Side-chain substitutions in a minibinder against a 2'-5' RNA ligase

The target is a 2'-5' RNA ligase from Micromonosporaceae: MSSAEGAGDGPDELEYIRSDWNRYRQLDRLVDHWQRPGWSAGRRSYHWIVRFDNRPTVQQLAARCQARLGHLNTLDLAPVESLHMTLQRVSFTDEITSSQALAVAAVATERCAAMRPFTATVGPLTGSANSVHLSVGPHRPFHLLRHAVVAATAHVRGTEAVPGHAATFDPHVSIAYNRRPTAAKPVIDQVATVRSLSPVTVQVDAISLVELRRDGHSYIWRQIMAVPLAGQG

The starting design is a helical minibinder of 84 residues: MSEKEKKDAEDVKLYMFMIKAVMQNLKEATELEDIVMGLKIVREALEKIAKLSKDLKKAAEELKEIVDELIEVYEKALEEEEKQ

In silico complex, binder last:
Amino acid sequence: MSSAEGAGDGPDELEYIRSDWNRYRQLDRLVDHWQRPGWSAGRRSYHWIVRFDNRPTVQQLAARCQARLGHLNTLDLAPVESLHMTLQRVSFTDEITSSQALAVAAVATERCAAMRPFTATVGPLTGSANSVHLSVGPHRPFHLLRHAVVAATAHVRGTEAVPGHAATFDPHVSIAYNRRPTAAKPVIDQVATVRSLSPVTVQVDAISLVELRRDGHSYIWRQIMAVPLAGQG
Amino acid sequence: MSEKEKKDAEDVKLYMFMIKAVMQNLKEATELEDIVMGLKIVREALEKIAKLSKDLKKAAEELKEIVDELIEVYEKALEEEEKQ
């Protein structure tokens, strides 16, 4: 019963692209991304991420998108040297012990050892109330990765201590953040003009545990370790 | 085997997986800070193994001593780099 024409170039596996856009284009107002509880100067957080700061084709796509957004004075552009996808925020570093962080990392490593590398598609451009970002798919492997890292944190700290464990997870790579509340239409209209830039593909073969902090209106992070996706065929 | 003994054996395996992953990270590391961080993770995992396994305690403690020596070398190199 599904129609190839109804799903663009293929089956329902590309539906996330339509869903991402439909949610974004309906917004009336955008919010200040930087006004979030808990963040202060110098505070660090443990995050599980997929790195894209080392992927030239993704960085080139992001830079091309950013060039078309540069006249919008409500956006803070993310440095292409810091591109990433957040899988899960574990905790601020001051809220868990180093022994707990080690145990989380150990559980995540074992769970990911059974998971296979996969090809991801990055793009087209879309956004949310707080950011402009690239859609990423297919969703299923990223949801499995997120479930693994959420389970690792829950194993050590209990489910109630996992930030946002019940929240919807939409894989994405942020390329800009809204710096203040504003009407959505001018930003959405500009993003619409950029959606013709072709998506790119990239191999995902590891996830990274990082210490992440804010540096003004950007994120910088330092890798603690990489966890390979070592599953077999 | 008691529930505690089963959990301890599983935890030892978890820390061994982690050490293997970090050793692969170290093979590719190019920054002194990354090398020191990886070695400290290995040291902490070895401390956990030593507490969890009587059979592996002596071996884990001996490996930890070697890792401690490596950390000292690389921390000194890192301190020299930062003074420049």
């Amino acid at each position: 019963m599904s129609s190839a024409e109804g799903a663009g170039d293929g089956p329902d596996e590309l539906e996330y692209i339509r869903s991402d856009w439909n949610r974004y284009r309906q917004l009336d107002r955008l919010v200040d991304h930087w006004q979030r509880p808990g963040w202060s100067a110098g505070r660090r957080s443990y995050h599980w991420i997929v790195r894209f700061d080392n992927r030239p084709t993704v960085q080139q796509l992001a830079a091309r998108c950013q060039a078309r957004l540069g006249h919008l004075n409500t956006l803070d552009l993310a440095p292409v040297e810091s591109l990433h996808m957040t899988l899960q925020r574990v905790s601020f570093t001051d809220e868990i012990t180093s022994s707990q962080a080690l145990a989380v990392a150990a559980v995540a490593t074992e769970r990911c050892a059974a998971m296979r590398p996969f090809t991801a598609t990055v793009g087209p451009l879309t956004g949310s109330a707080n950011s402009v970002h690239l859609s990423v798919g297919p969703h299923r492997p990223f949801h499995l990765l997120r479930h693994a890292v959420v389970a690792a944190t829950a194993h050590v700290r209990g489910t109630e201590a996992v930030p946002g464990h019940a929240a919807t997870f939409d894989p994405h790579v942020s390329i800009a953040y809204n710096r203040r509340p504003t009407a959505a239409k001018p930003v959405i209209d500009q993003v619409a003009t950029v959606r013709s830039l072709s998506p790119v593909t990239v191999q995902v073969d590891a996830i990274s545990l990082v210490e992440l902090r804010r540096d003004g209106h950007s994120y910088i992070w330092r890798q603690i370790m990489a966890v390979p996706l070592a599953g077999q065929g | 085997m008691s529930e505690k003994e089963k959990k301890d054996a599983e935890d030892v395996k978890l820390y061994m997986f982690m050490i293997k992953a970090v050793m692969q990270n170290l093979k590719e590391a190019t920054e002194l800070e990354d090398i020191v961080m990886g070695l400290k993770i290995v040291r902490e995992a070895l401390e956990k193994i030593a507490k969890l396994s009587k059979d592996l305690k002596k071996a884990a403690e001996e490996l930890k001593e070697i890792v401690d020596e490596l950390i000292e070398v690389y921390e000194k190199a890192l301190e020299e780099e930062e003074k420049q």

The site on the target combines a helical stretch, Ser99 to Glu110, with a strand, Arg222 to Pro228. Much of it is nonpolar, with charged residues among the rest. Every structure and effect described here comes from computation, and none from experiment. Each round makes one substitution in the best binder so far, called the reference. Residues cited with numbers up to 84 are the binder's, and all higher ones are the target's.

What happens when K48L replaces a lysine on the binder's second helix with leucine?

Result: The variant ranks about the same, and the starting design remains the reference. Neither can be placed reliably on the target, so there are no contacts to compare.

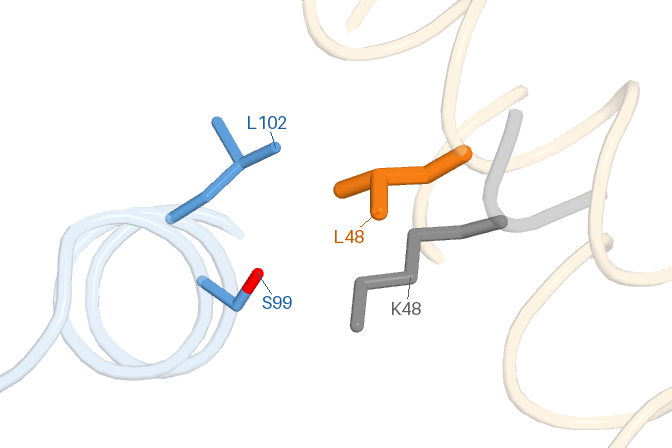
K48L near target Ser99 and Leu102, with the old side chain in gray, the new one in orange and target residues in blue. The close-ups each come from a single predicted structure, whose polar contacts are dashed; the description keeps to bonds found in a majority of the models.

What does A45G do by removing a methyl group from the same helix?

Result: Predicted affinity increases, and A45G enters the reference. The binder now takes a defined position, although Gly45 makes no lasting contact with the target. Glycine usually costs a helix some stability, so the gain may come from letting neighboring residues approach more closely.

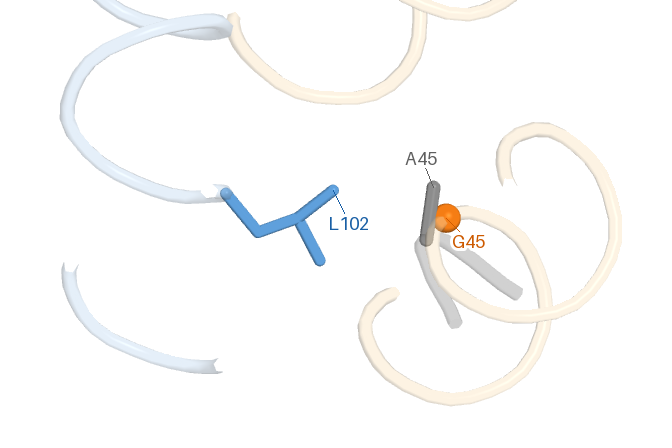
A45G beside target Leu102.

On the first helix, how does F17L fare, trading an aromatic ring for a smaller, branched side chain?

Result: The modelled interaction gets much stronger, and F17L is carried forward with A45G. Phe17 lies against target Glu110 and Ala113, whereas Leu17 keeps only Glu110. Elsewhere, binder Ala21 gains contact with Pro228, and Leu14 loses Ala106. The smaller residue may let the helix settle better across the site.

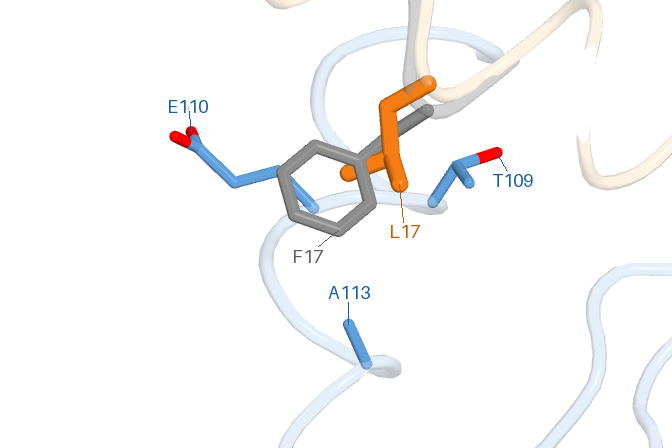
F17L with target Thr109, Glu110 and Ala113.

What follows from a similar exchange two residues away, Y15L?

Result: This variant ranks worse, so Tyr15 stays. The tyrosine spans Leu102, Ala103 and Ala106 on the target helix, while leucine reaches only Leu102. A new hydrogen bond from binder Glu44 to target Ser98 apparently does not make up for the lost coverage.

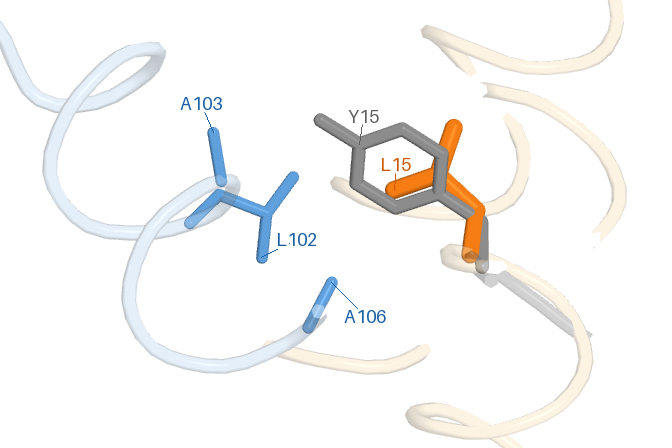
Y15L with target Leu102, Ala103 and Ala106.

Suppose E33F puts phenylalanine in place of a glutamate on the second helix. Which way does the prediction go?

Result: Predicted affinity decreases sharply, and the substitution is dropped. Glu33 rests against target Arg222, but with phenylalanine the binder has no dependable placement. A negative side chain probably suits this positive neighbor in a way that an uncharged ring does not.

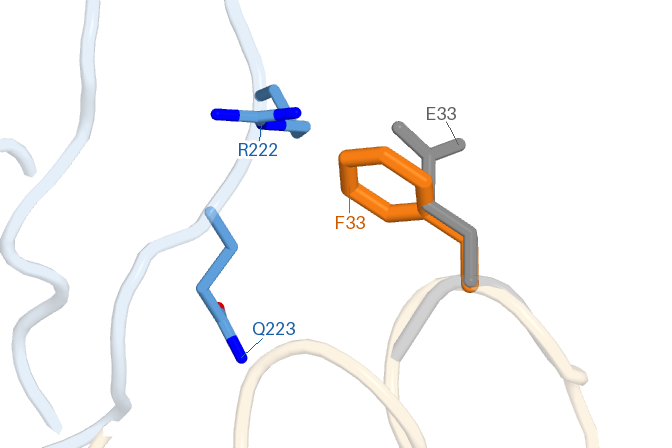
E33F overlaid on the reference pose, with target Arg222 and Gln223.

Back at position 15, what is the effect of Y15F, which removes only the hydroxyl?

Result: The ranking is essentially unchanged, and the reference keeps tyrosine. Phe15 covers the same Leu102, Ala103 and Ala106. Set beside the leucine variant, this suggests that the broad aromatic ring does the work and the hydroxyl adds little.

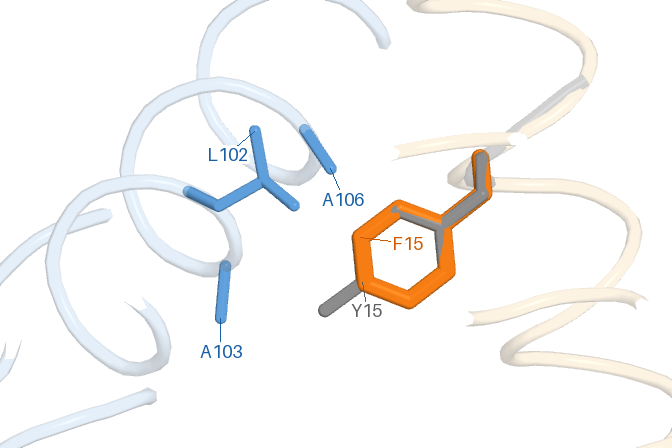
Y15F with target Leu102, Ala103 and Ala106.

How does the first helix respond to M18F, an exchange of one hydrophobic residue for another?

Result: The design ranks far worse, and Met18 is retained. Methionine touches Leu102 and Ala106 on the target helix and Met225 on the strand, linking both halves of the site. With phenylalanine no convincing complex forms in the model, perhaps because a rigid ring cannot fit where a flexible chain does.

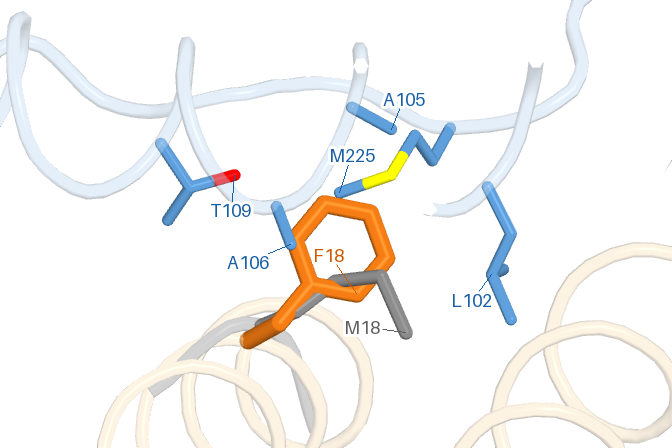
M18F overlaid on the reference pose, with target Leu102, Ala106 and Met225.

What about M37E, which brings a negative charge to the second helix?

Result: The modelled interaction gets much weaker, so the reference stands. Met37 lies against target Ile224. Glu37 gives up that contact and forms a salt bridge with Arg222 instead. The ion pair seems a poor return for losing nonpolar packing on the strand.

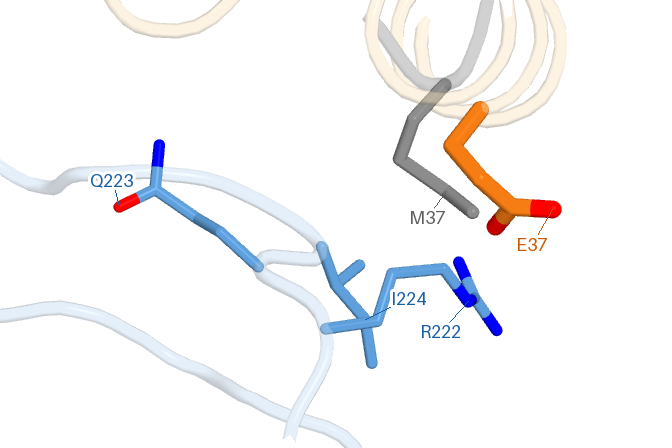
M37E with target Arg222, Gln223 and Ile224.

If M18G takes away the side chain at position 18 altogether, what happens?

Result: Predicted affinity decreases, and methionine stays. Gly18 only grazes Leu102 and Ala106, and the binder shifts. Its Leu14 picks up Ala106 as Tyr15 loses it, Ala21 moves from Pro228 to Met225, and Asn25 switches its hydrogen bond from the backbone of Ala226 to that of Gln223. Met18 thus appears to help hold the helix in register.

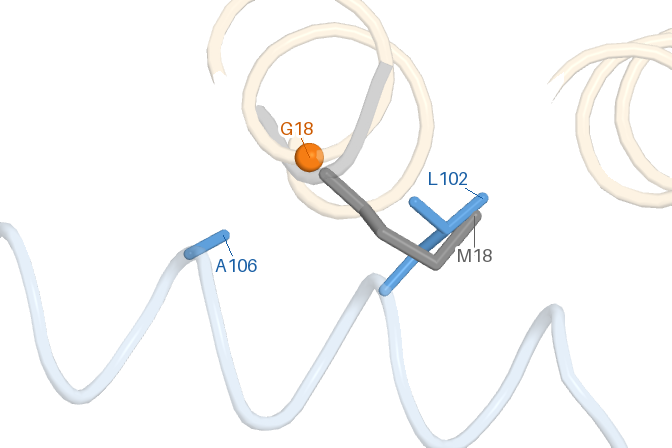
M18G with target Leu102 and Ala106, the previous binder superimposed on the new pose.

How does a positive charge do at position 37, with M37K?

Result: It ranks far worse and is set aside. Where methionine meets Ile224, lysine leaves the binder without a reliable position. Repulsion from Arg222 may contribute, but since both charges do badly, the simpler inference is that this position needs a nonpolar side chain.

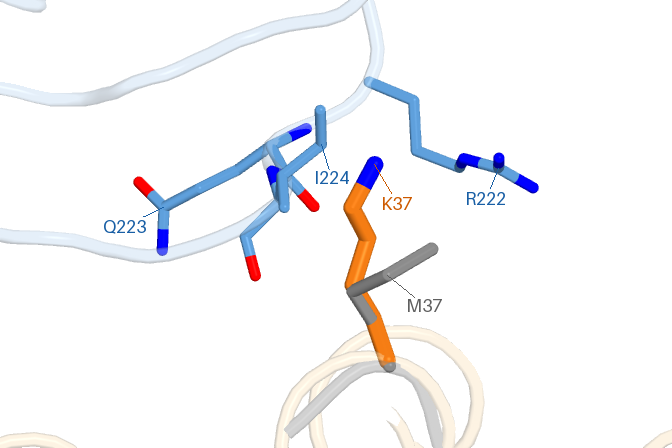
M37K overlaid on the reference pose, with target Arg222, Gln223 and Ile224.

In the loop between the binder's first two helices, what does shortening an acidic side chain with E31D do?

Result: Predicted affinity holds about level, and Glu31 is kept. Neither residue has a persistent contact with the target, and the charge is preserved, which fits the lack of effect.

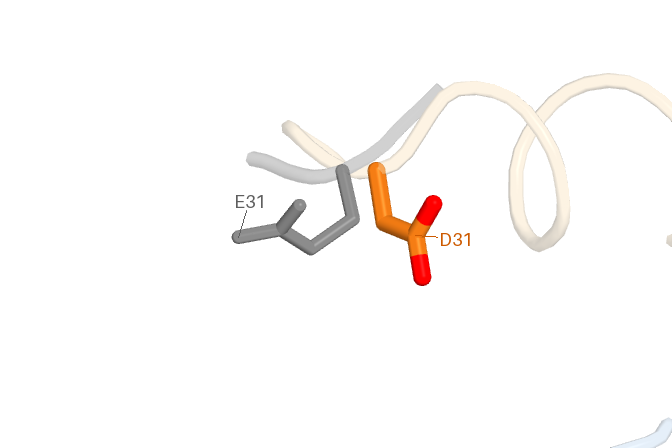
E31D, with no target residue near enough to draw.

Where does L14F rank, with a ring replacing leucine on the first helix?

Result: It ranks much worse than the reference, which keeps Leu14. The leucine sits against target Val107 and Glu110, while the phenylalanine variant finds no well-defined way to dock. The ring may be too bulky or the wrong shape for this spot.

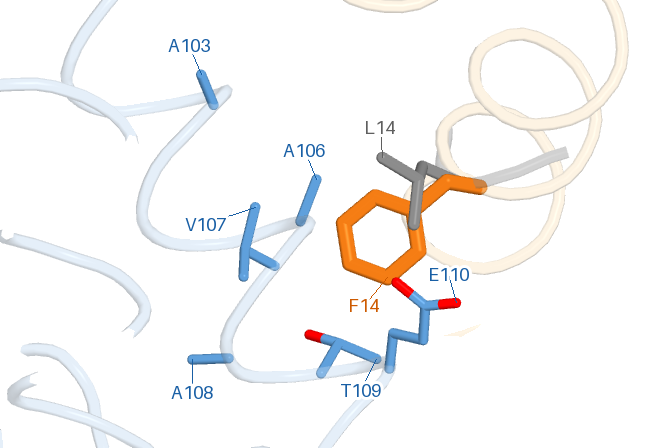
L14F with the target helix around Ala106, Val107 and Glu110.

What comes of trimming one carbon from a side chain on the second helix with I41V?

Result: The modelled interaction is about as strong as before, and Ile41 remains. Both side chains meet target Ile224, so the extra carbon appears dispensable for that contact.

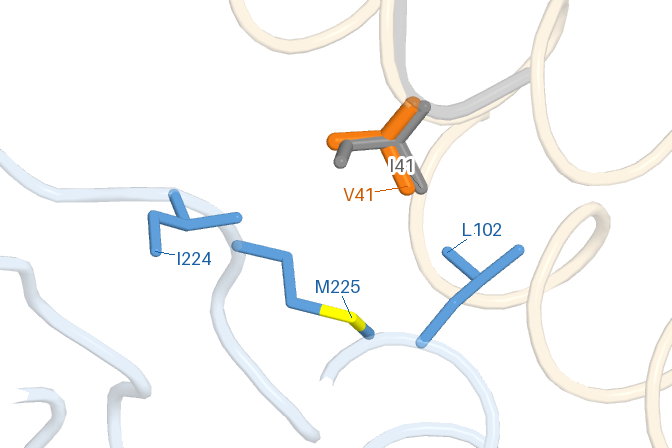
I41V with target Leu102, Ile224 and Met225.

And what does valine do at position 14, in L14V?

Result: There is a large decrease in predicted affinity, and leucine is retained. Val14 still touches Val107 and Glu110 and even adds Ala106, so the contacts alone do not explain the loss. Valine branches closer to the backbone and is less favorable in helices. Together with L14F, this suggests a need for leucine's particular shape.

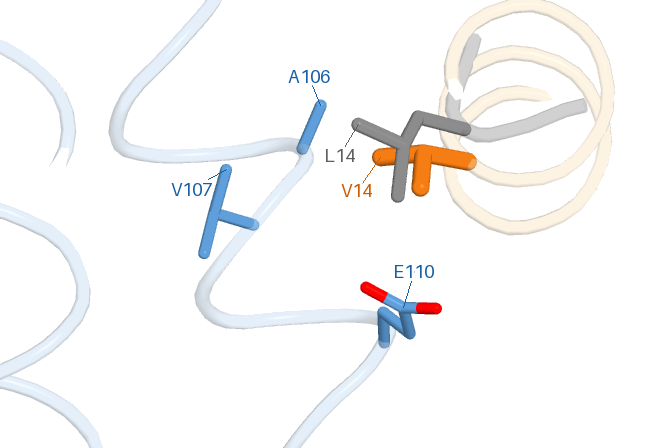
L14V with target Ala106, Val107 and Glu110.

Near the end of the first helix, what is the effect of E28N, which swaps an acid for a neutral amide?

Result: The ranking hardly moves, and the reference keeps Glu28. Neither side chain stays in touch with the target, so the charge here seems to matter little.

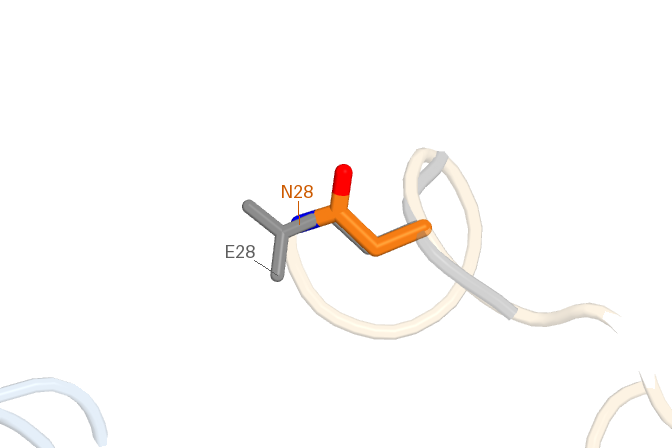
E28N, with no target residue close enough to show.

How does position 18 take to the double ring of tryptophan, in M18W?

Result: The variant ranks far worse and is not kept. Methionine's packing against Leu102, Ala106 and Met225 gives way to an uncertain placement of the whole binder. The phenylalanine, glycine and tryptophan variants all fit the idea of a confined space, where overfilling costs more than leaving a gap.

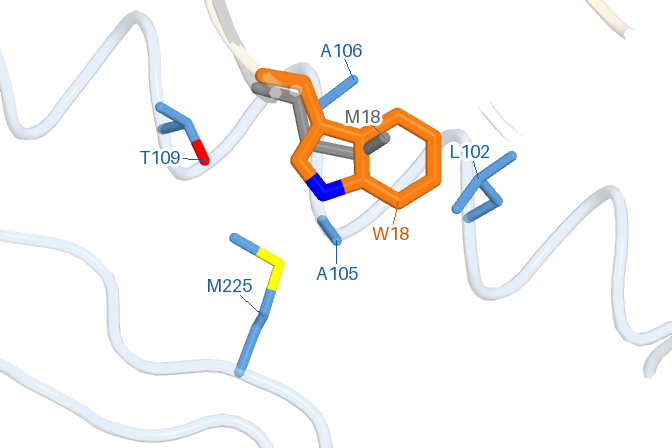
M18W overlaid on the reference pose, with target Leu102, Ala106 and Met225.

What happens when E44W places tryptophan on the second helix, in exchange for a glutamate?

Result: The modelled interaction gets far weaker, and Glu44 stays. The glutamate lies against target Leu102, whereas the tryptophan variant cannot be positioned with any certainty. A nonpolar neighbor might seem to invite a ring, but there may be too little room for one this large.

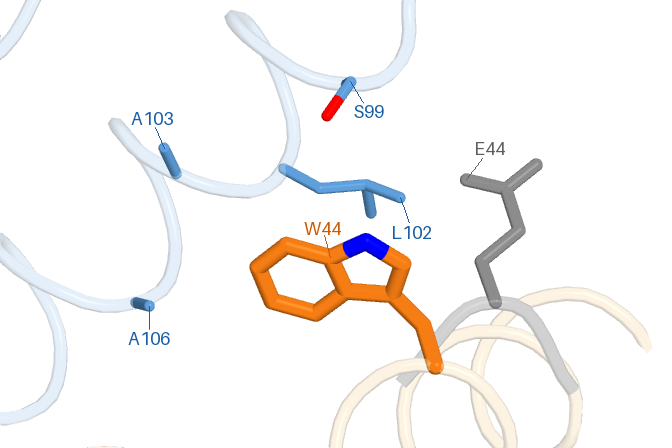
E44W with target Ser99, Leu102, Ala103 and Ala106.

What does A21V do by adding two methyl groups to a small side chain on the first helix?

Result: Predicted affinity increases, and A21V joins the reference. Ala21 touches Pro228 on the target strand, while Val21 rests against Thr109 on the target helix. The larger nonpolar side chain plausibly fills the space beside the threonine better.

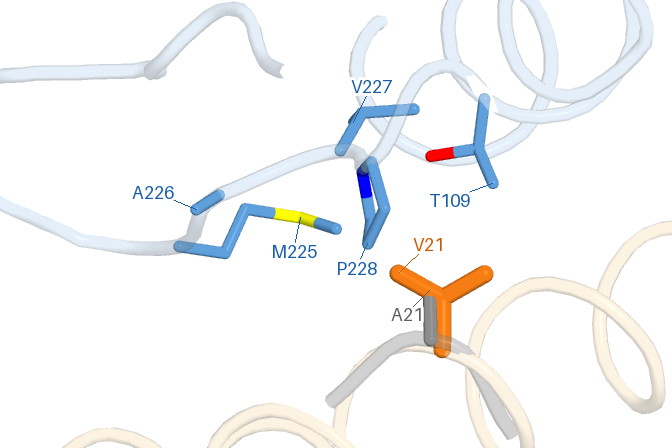
A21V with target Thr109, Met225 and Pro228.

The best design overall carries F17L, A21V and A45G, ranks far better than the start and has a confidently predicted interface. Its sequence is: MSEKEKKDAEDVKLYMLMIKVVMQNLKEATELEDIVMGLKIVREGLEKIAKLSKDLKKAAEELKEIVDELIEVYEKALEEEEKQ

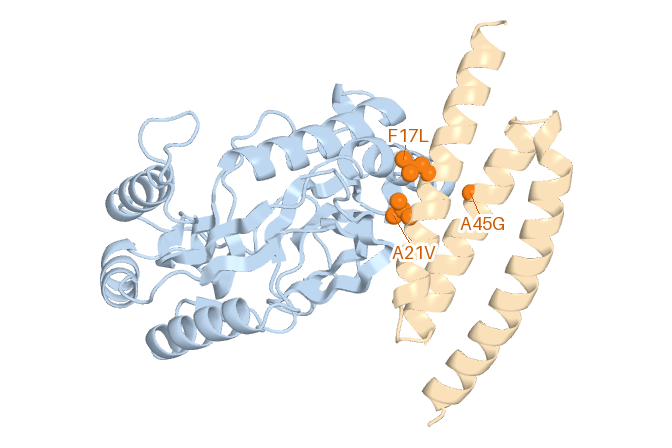
The final complex, with the target in pale blue, the binder in pale orange and the side chains that differ from the start as orange spheres.

What, then, does this target want from a binder? On the binder's first helix, the predictions favor a closely fitted nonpolar face. Flexible Met18 bridges the target helix and Met225, and an aromatic ring at position 15 covers Leu102, Ala103 and Ala106. Leucines at 14 and 17 lie against Glu110, and Leu17 and Val21 meet Thr109. Val22 touches Met225 and Asn25 hydrogen bonds to the backbone of Ala226, though neither is tested by substitution.

On the second helix, they favor Glu33, which forms a salt bridge with Arg222 in the final model, and nonpolar residues against Ile224: methionine at 37, and isoleucine or valine at 41. Glu44 and Lys48 rest on Leu102, with Lys48 also hydrogen bonding to Ser99, and glycine ranks above alanine at 45.

The predictions disfavor rings at 14, 17, 18, 33 and 44, either charge at 37, and the smaller replacements tried at 14, 15 and 18. Positions 28 and 31, away from the interface, tolerate mild changes. At the interface, size and shape appear to matter as much as hydrophobicity.